# Fitting a helical minibinder to a DUF4325 domain protein

How can a few helices suit a surface that mixes glycine-rich loops, hydroxyl groups, charges and aromatic rings? Polar groups that give up water need new partners, while nonpolar groups need a close fit without crowding. This is the problem posed by a site on the DUF4325 domain-containing protein from Bradyrhizobium.

Target sequence: MTTVIDIGRDFSRTPGGRLISDGPFSGQLFRDRTLAPALKDAVARGEKVTVVLDGPRGYLSSFLEEAFGGLVRFRVFDQKQLSGALEIVARDPFYEPYKRLALRYISEAKPSAIAAG

Starting 68-residue minibinder: MNLTEEERRKARYYARLYREDMRELIELFGDRSPEEAKALAEKVFADIMREEFGFSDEMIAFMLELMQ

Computed backbone of the complex, before any changes:
């Protein structure tokens, strides 16, 4: 079974900036409220989450980096878990650059250092 | 000049916060002419500032000027 998160329908037609402290509908908010919980359930069940990028008027790069790169940076998931559980979809060519950017942020993200661990 | 000092301070803060985002947006549209890429990036930015942050058109124009 695949959970579908349509950002434009389910979150915002104009997603905001990086952090909740910066303003509404941030990448932090999307990651913490919507994306990470759905991925946690999917990983636990061996299922997938599909994120549809189509719909919004566009994205700020900091939104995408916080939402997707932040999954790795904050050790919510590693890249292996994400490759198995997360699919990012861009149907209209306008959104394809955003898909490439989100995937780049995941691949380039470095997990936070873990002291003594 | 219709912006209050508080509005100008806020516009400066967010313009600085999103300067790198603007560069990235222009690059994302790099298959277009520089003029088209800039116009599209500014439209995306302005739509987000207006709709999600509630900034006035005057504040957005000031922010865009600061980001030059």
């Amino acid at each position: 079974m695949t959970t579908v998160i349509d950002i434009g329908r389910d979150f915002s037609r104009t997603p905001g900036g990086r952090l909740i402290s910066d303003g509404p509908f941030s990448g932090q908010l999307f990651r913490d409220r919507t994306l990470a919980p759905a991925l946690k359930d999917a990983v636990a069940r061996g299922e997938k989450v599909t994120v549809v990028l189509d719909g919004p008027r566009g994205y700020l790069s900091s939104f995408l980096e916080e939402a997707f790169g932040g999954l790795v940076r904050f050790r919510v998931f590693d890249q292996k878990q994400l490759s198995g559980a997360l699919e990012i979809v861009a149907r209209d060519p306008f959104y394809e650059p955003y898909k490439r950017l989100a995937l780049r942020y995941i691949s380039e993200a470095k997990p936070s250092a873990i002291a003594a661990g | 000049m219709n912006l209050t000092e508080e509005e100008r301070r806020k516009a400066r803060y967010y313009a600085r916060l999103y300067r790198e985002d603007m560069r990235e947006l222009i690059e994302l549209f790099g298959d277009r002419s520089p003029e088209e890429a800039k116009a599209l990036a500014e439209k995306v930015f302005a739509d987000i500032m207006r709709e999600e942050f509630g900034f006035s058109d005057e504040m957005i124009a000031f922010m865009l000027e600061l980001m030059q």

All structures and binding effects here are computed, and only experiments could confirm them. Each variant is made from and compared with the template, the best design so far. Mutations are always in the binder, and target residues are marked as such.

## D47→Q

D47, on binder helix 2, forms a salt bridge with target R57. Is a gain, a loss or no change predicted from D47→Q?

Result: A loss. Q47 still touches target R57, but a neutral amide cannot keep the salt bridge, which probably explains the cost. Binder K43 no longer sits near that like-charged arginine, yet this does not compensate. The template keeps D47.

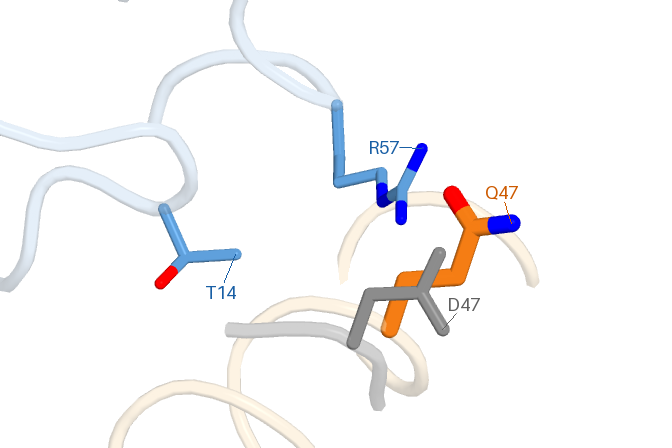
D47→Q beside target T14 and R57, with the old side chain in gray, the new one in orange and target residues in blue. The close-ups each come from a single predicted structure, whose polar contacts are dashed; only those that persist from model to model count as bonds in the text.

## V44→Y/I48→G

On helix 2, V44 rests against target G58, and I48 against target Y59 and L60. Does V44→Y/I48→G improve predicted recognition of the target?

Result: No, recognition worsens greatly, and the binder cannot be placed reliably. Tyrosine may crowd the target loop, while glycine removes a nonpolar side chain and tends to weaken helices. Their effects cannot be separated, and neither is kept.

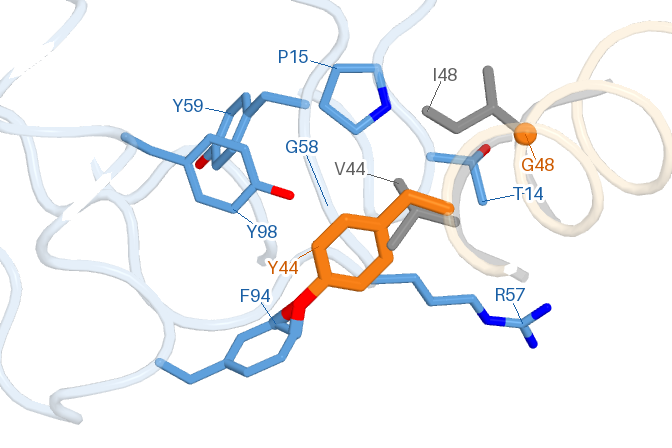
V44→Y/I48→G with target T14, P15, R57, G58, Y59, F94 and Y98.

## L25→F/D47→E

L25, on helix 1, touches target Y98, and D47 pairs with target R57. Should L25→F/D47→E be considered a predicted gain-of-binding variant?

Result: No, it loses a great deal of modelled binding and is set aside. Both new residues keep their partners, salt bridge included, but binder L28, I48 and F53 lose contact with target Y98, Y59 and G16, respectively. The larger side chains may together shift how the helices sit.

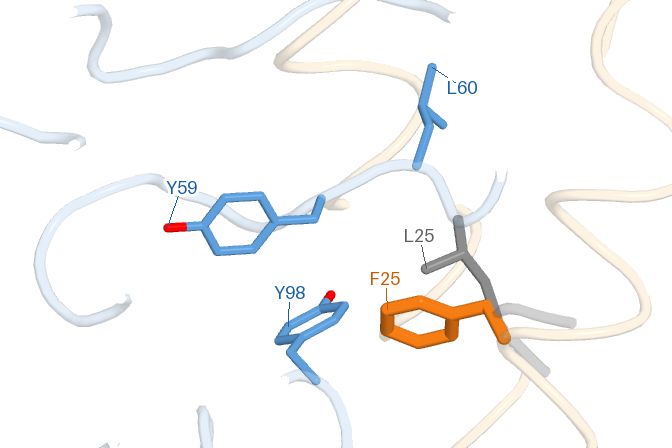
The L25→F mutation with target Y59, L60 and Y98.

## E51→Q

E51, on helix 2, lies against target T14 and forms a salt bridge with target R57. Gain, loss or no change in computed binding from E51→Q?

Result: Loss. Q51 keeps the threonine contact without the salt bridge, and binder F53 leaves target G16. Because glutamine nearly matches glutamate in size, the missing charge is the likely cause. E51 stays.

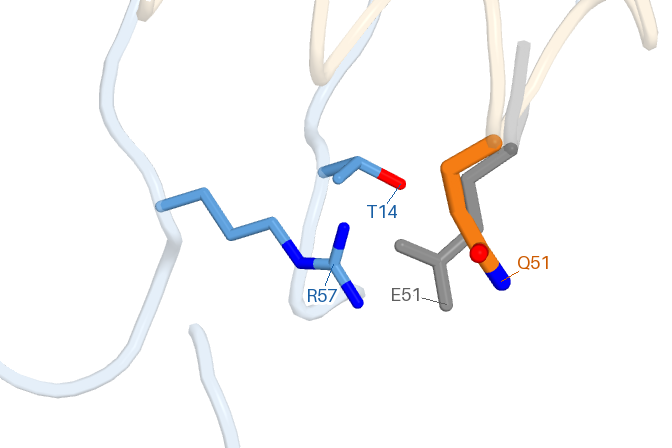
E51→Q with target T14 and R57.

## L25→F

L25 meets the ring of target Y98. Is L25→F alone expected to confer improved recognition?

Result: No, recognition worsens, and L25 stays. F25 still meets target Y98, and binder F29 gains contacts with target P97 and Y98, so the contacts alone do not explain the loss. Leucine may simply fit better. The larger loss with L25→F/D47→E suggests that E47 adds its own cost in that pairing.

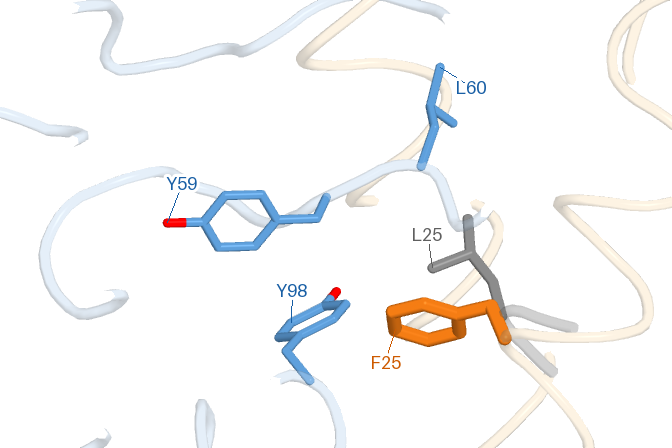
L25→F with target Y59, L60 and Y98.

## F53→Y

F53, on helix 2, lies across target loop residues G16, G23 and P24. Should F53→Y count as a gain-of-binding variant?

Result: Yes, it is predicted to gain binding. Y53 keeps the ring contacts and adds a hydrogen bond to the backbone of target G17. Glycine leaves its backbone accessible, so the hydroxyl probably finds a partner without displacing the ring. Y53 enters the template.

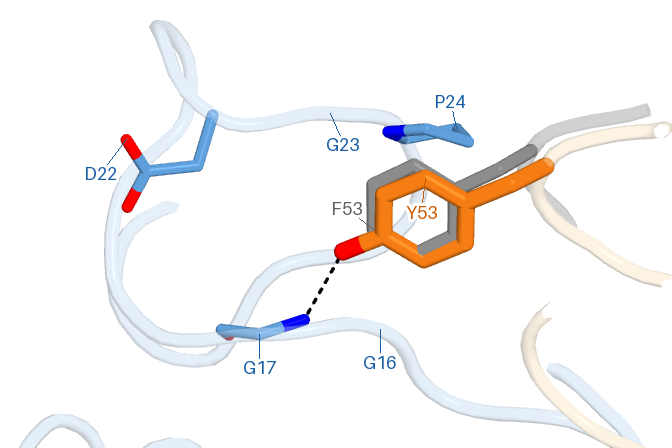
F53→Y with target G16, G17, D22, G23 and P24.

## D21→F

D21, on helix 1, touches target L60 and S62 and hydrogen bonds to the backbones and side chains of target S61 and S62. Is a gain, a loss or no change expected from D21→F?

Result: A large loss, with no dependable bound arrangement. Phenylalanine cannot accept the hydrogen bonds that the carboxylate does, and its ring is probably too bulky for this polar spot. D21 stays.

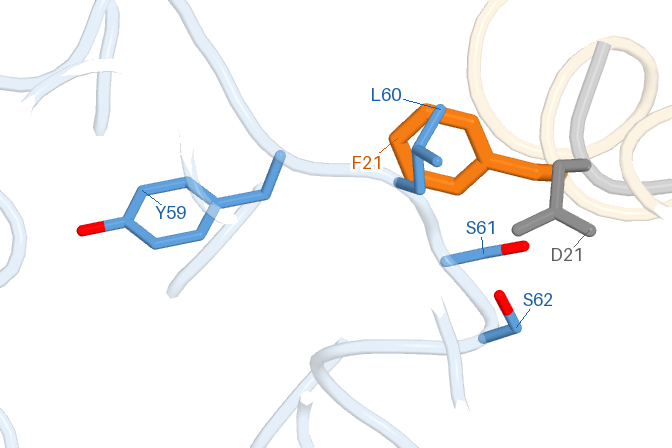
D21→F, with the variant laid onto the earlier design's pose, beside target Y59, L60, S61 and S62.

## D47→Q with Y53 present

D47 still forms its salt bridge with target R57. Does D47→Q improve modelled recognition on a template that carries Y53?

Result: No, recognition worsens sharply. Q47 again touches the arginine without pairing charges. Neither added packing from binder E51 on target R57 nor relief from the like charge of binder K43 makes up for it. The contacts do not explain why the penalty is larger here. D47 stays.

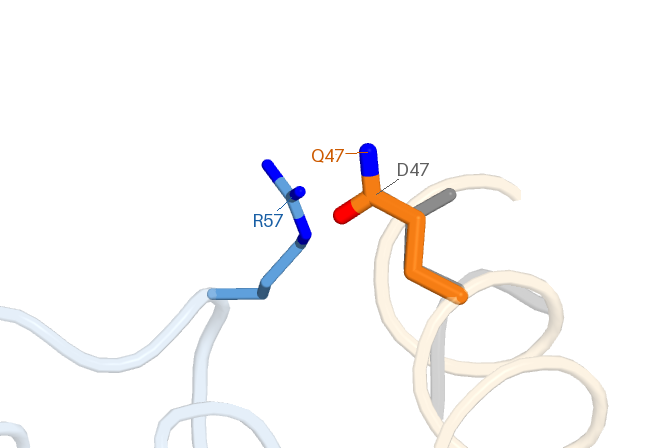
D47→Q with target R57.

## Y18→F/E24→D

On helix 1, Y18 contacts target G17 and L60, while E24 touches target S61 and L101 and forms a salt bridge with target R104. Is Y18→F/E24→D a gain-of-binding variant?

Result: Yes, it gains computed binding, and both mutations join the template. F18 keeps the ring contacts. D24 gives up the salt bridge and the leucine contact but hydrogen bonds to target S61, whose side chain no longer bonds to binder D21. The shorter acid may suit the serine, or removing the hydroxyl may make the ring easier to bury. Neither mutation can be credited alone.

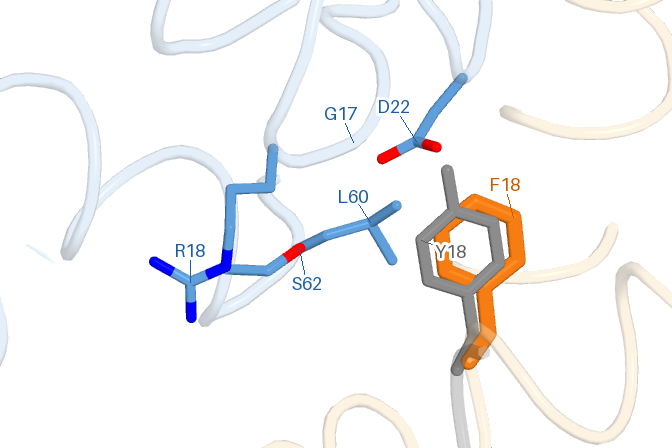
The Y18→F mutation with target G17, R18, D22, L60 and S62.

## L17→F

L17, on helix 1, leans on target D22. Gain, loss or no change in predicted binding from L17→F?

Result: Loss. F17 keeps that contact, but binder Y14 loses its hydrogen bond to the backbone of target D22, and binder F18 parts from target G17. The ring may nudge its neighbours out of place. L17 stays.

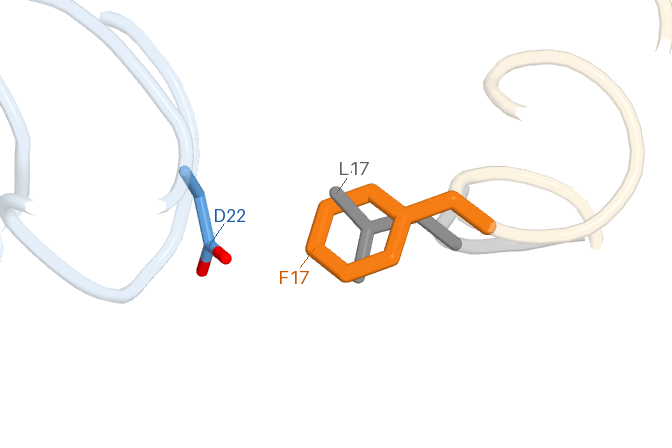
L17→F with target D22.

## V44→L

V44 sits against target G58. Does V44→L confer better recognition in the model?

Result: No, recognition worsens. L44 reaches target R57 as well as G58, but binder L25 loses target Y98 and binder L40 loses target F94. The longer side chain may prop the binder away from those rings. V44 stays.

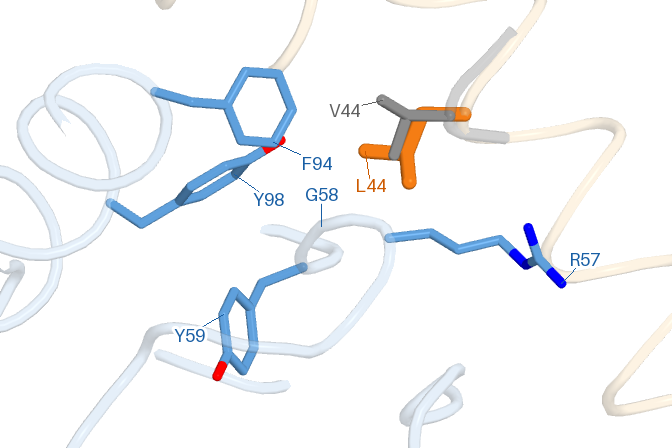
V44→L with target R57, G58, Y59, F94 and Y98.

## F29→L/E51→P

F29, on helix 1, meets target F94, while E51 touches target T14 and pairs with target R57. Should F29→L/E51→P be considered a gain-of-binding variant?

Result: No, it is predicted to lose binding. L29 makes no lasting contact with the target, and P51 keeps the threonine contact but not the salt bridge. Proline may also distort helix 2. Either mutation could be responsible, and neither is kept.

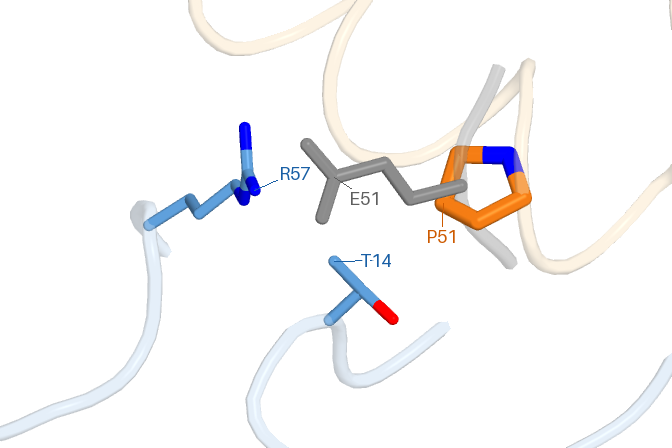
The E51→P mutation with target T14 and R57.

## E52→W

E52, on helix 2, hydrogen bonds to target S12 and T14 and lies against target T14, P24 and F25. Is a gain, a loss or no change predicted from E52→W?

Result: A large loss, so E52 stays. W52 bonds to the backbone and side chain of target T14 and covers target G16, G23, P24 and F25. Binder Y53 trades its contact with target G16 for a bond to the backbone of target D22. Binder Y14 loses its own bond there, and binder F18 leaves target G17. The indole probably wins its contacts by displacing its neighbours.

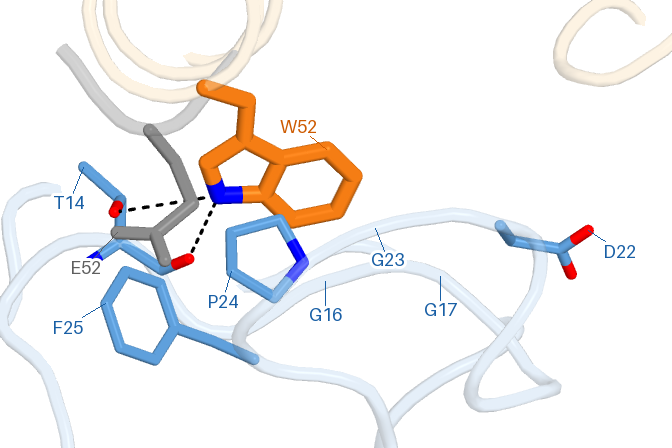
E52→W with target T14, G16, G17, D22, G23, P24 and F25.

## Y14→F/D47→E

Y14, on helix 1, hydrogen bonds to the backbone of target D22, and D47 pairs with target R57. Does Y14→F/D47→E improve predicted recognition?

Result: No, recognition worsens. Lacking the hydroxyl, F14 only grazes target D22, and E47 touches target R57 without a salt bridge this time. Either missing interaction could account for the loss. The template is unchanged.

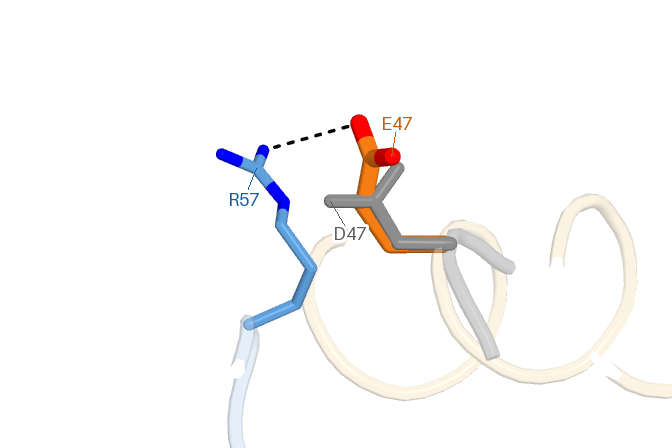
The D47→E mutation with target R57.

## E20→D

E20, on helix 1, makes only glancing contact with target S61. Should E20→D count as a gain-of-binding variant?

Result: No, computed binding is about the same. D20 is just as peripheral and carries the same charge, so the target probably feels little difference. The template keeps E20.

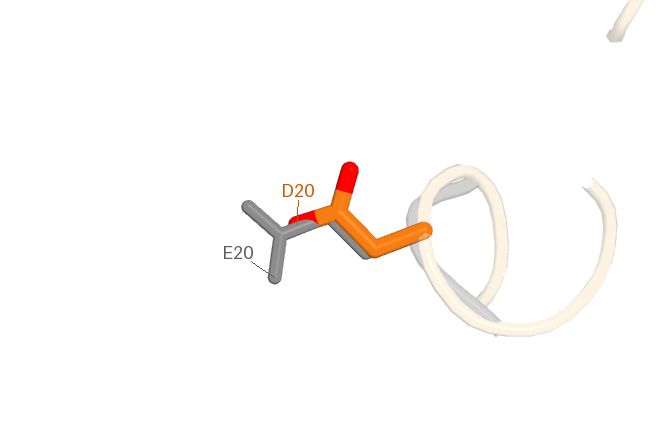
E20→D, with no target residue close enough to be drawn.

## E52→S

E52 bonds to target S12 and T14 and rests on target T14, P24 and F25. Gain, loss or no change in modelled binding from E52→S?

Result: Gain, and S52 enters the template. Serine gives up the packing and the bond to target S12, but hydrogen bonds to both the backbone and side chain of target T14. Binder Y53 also regains contact with target G23. Tryptophan makes the same kinds of bonds and fares badly, so the advantage probably lies in making them with little bulk.

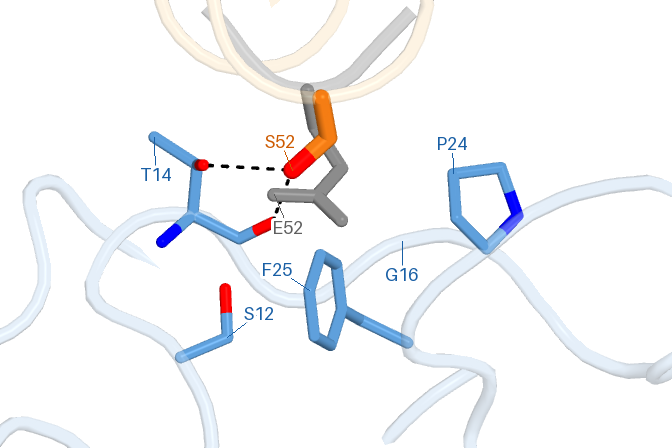
E52→S with target S12, T14, G16, P24 and F25.

## M67→Q

M67, on helix 3, has no persistent contact with the target. Is M67→Q expected to improve recognition?

Result: No, recognition is essentially unaffected. Q67 also finds no regular partner, as expected for a position outside the interface. M67 stays.

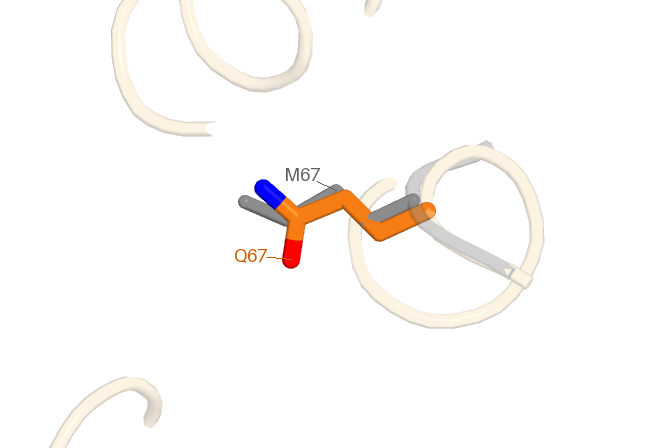
M67→Q, with no target residue near enough to be drawn.

## Y18→F/E24→D/E52→S/F53→Y

The overall best design carries these four mutations. It is predicted to bind far better than the starting design, and its interface is modelled with confidence.

Final sequence: MNLTEEERRKARYYARLFREDMRDLIELFGDRSPEEAKALAEKVFADIMRESYGFSDEMIAFMLELMQ

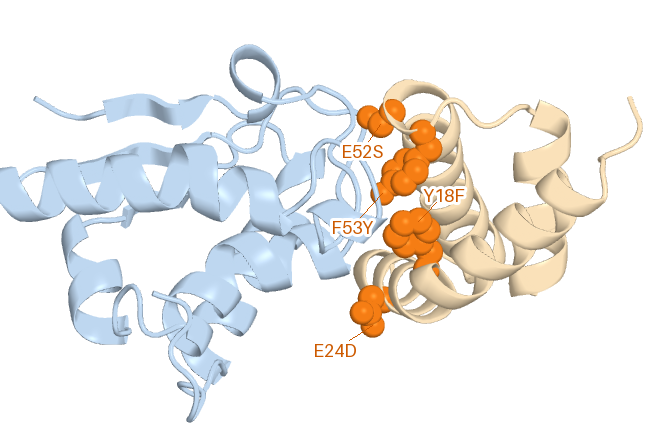
The whole final complex, with the target in pale blue, the binder in pale orange and side chains that differ from the start as orange spheres.

## What this target wants from a binder

The predictions favor short acids at the polar anchors. Binder D21 bonds to the backbone of target S61 and S62, and binder D47 pairs with target R57. Glutamate is preferred to glutamine at binder position 51, although its salt bridge is absent from the final model. Binder D24, against target S61, and binder F18, against target G17 and L60, are favored as a pair.

Along the target loops, the predictions favor hydroxyls that reach backbone groups: binder S52 at target T14 and binder Y53 at target G17. Binder Y14 probably serves the same role at target D22. The nonpolar contacts come from binder L25, L28, F29 and L40 across target F94, P97, Y98 and L101, with binder V44 at target G58 and binder I48 at target T14 and L60. Binder L28 and L40 are not varied, so their preferences remain open.

The predictions argue against neutralizing the acids near target R57 and against added bulk at binder positions 17, 21, 25, 44 and 52. Glycine and proline in helix 2 also look risky, though each appears only alongside another mutation. On this surface, a new contact seems most useful when it leaves the neighbouring side chains seated.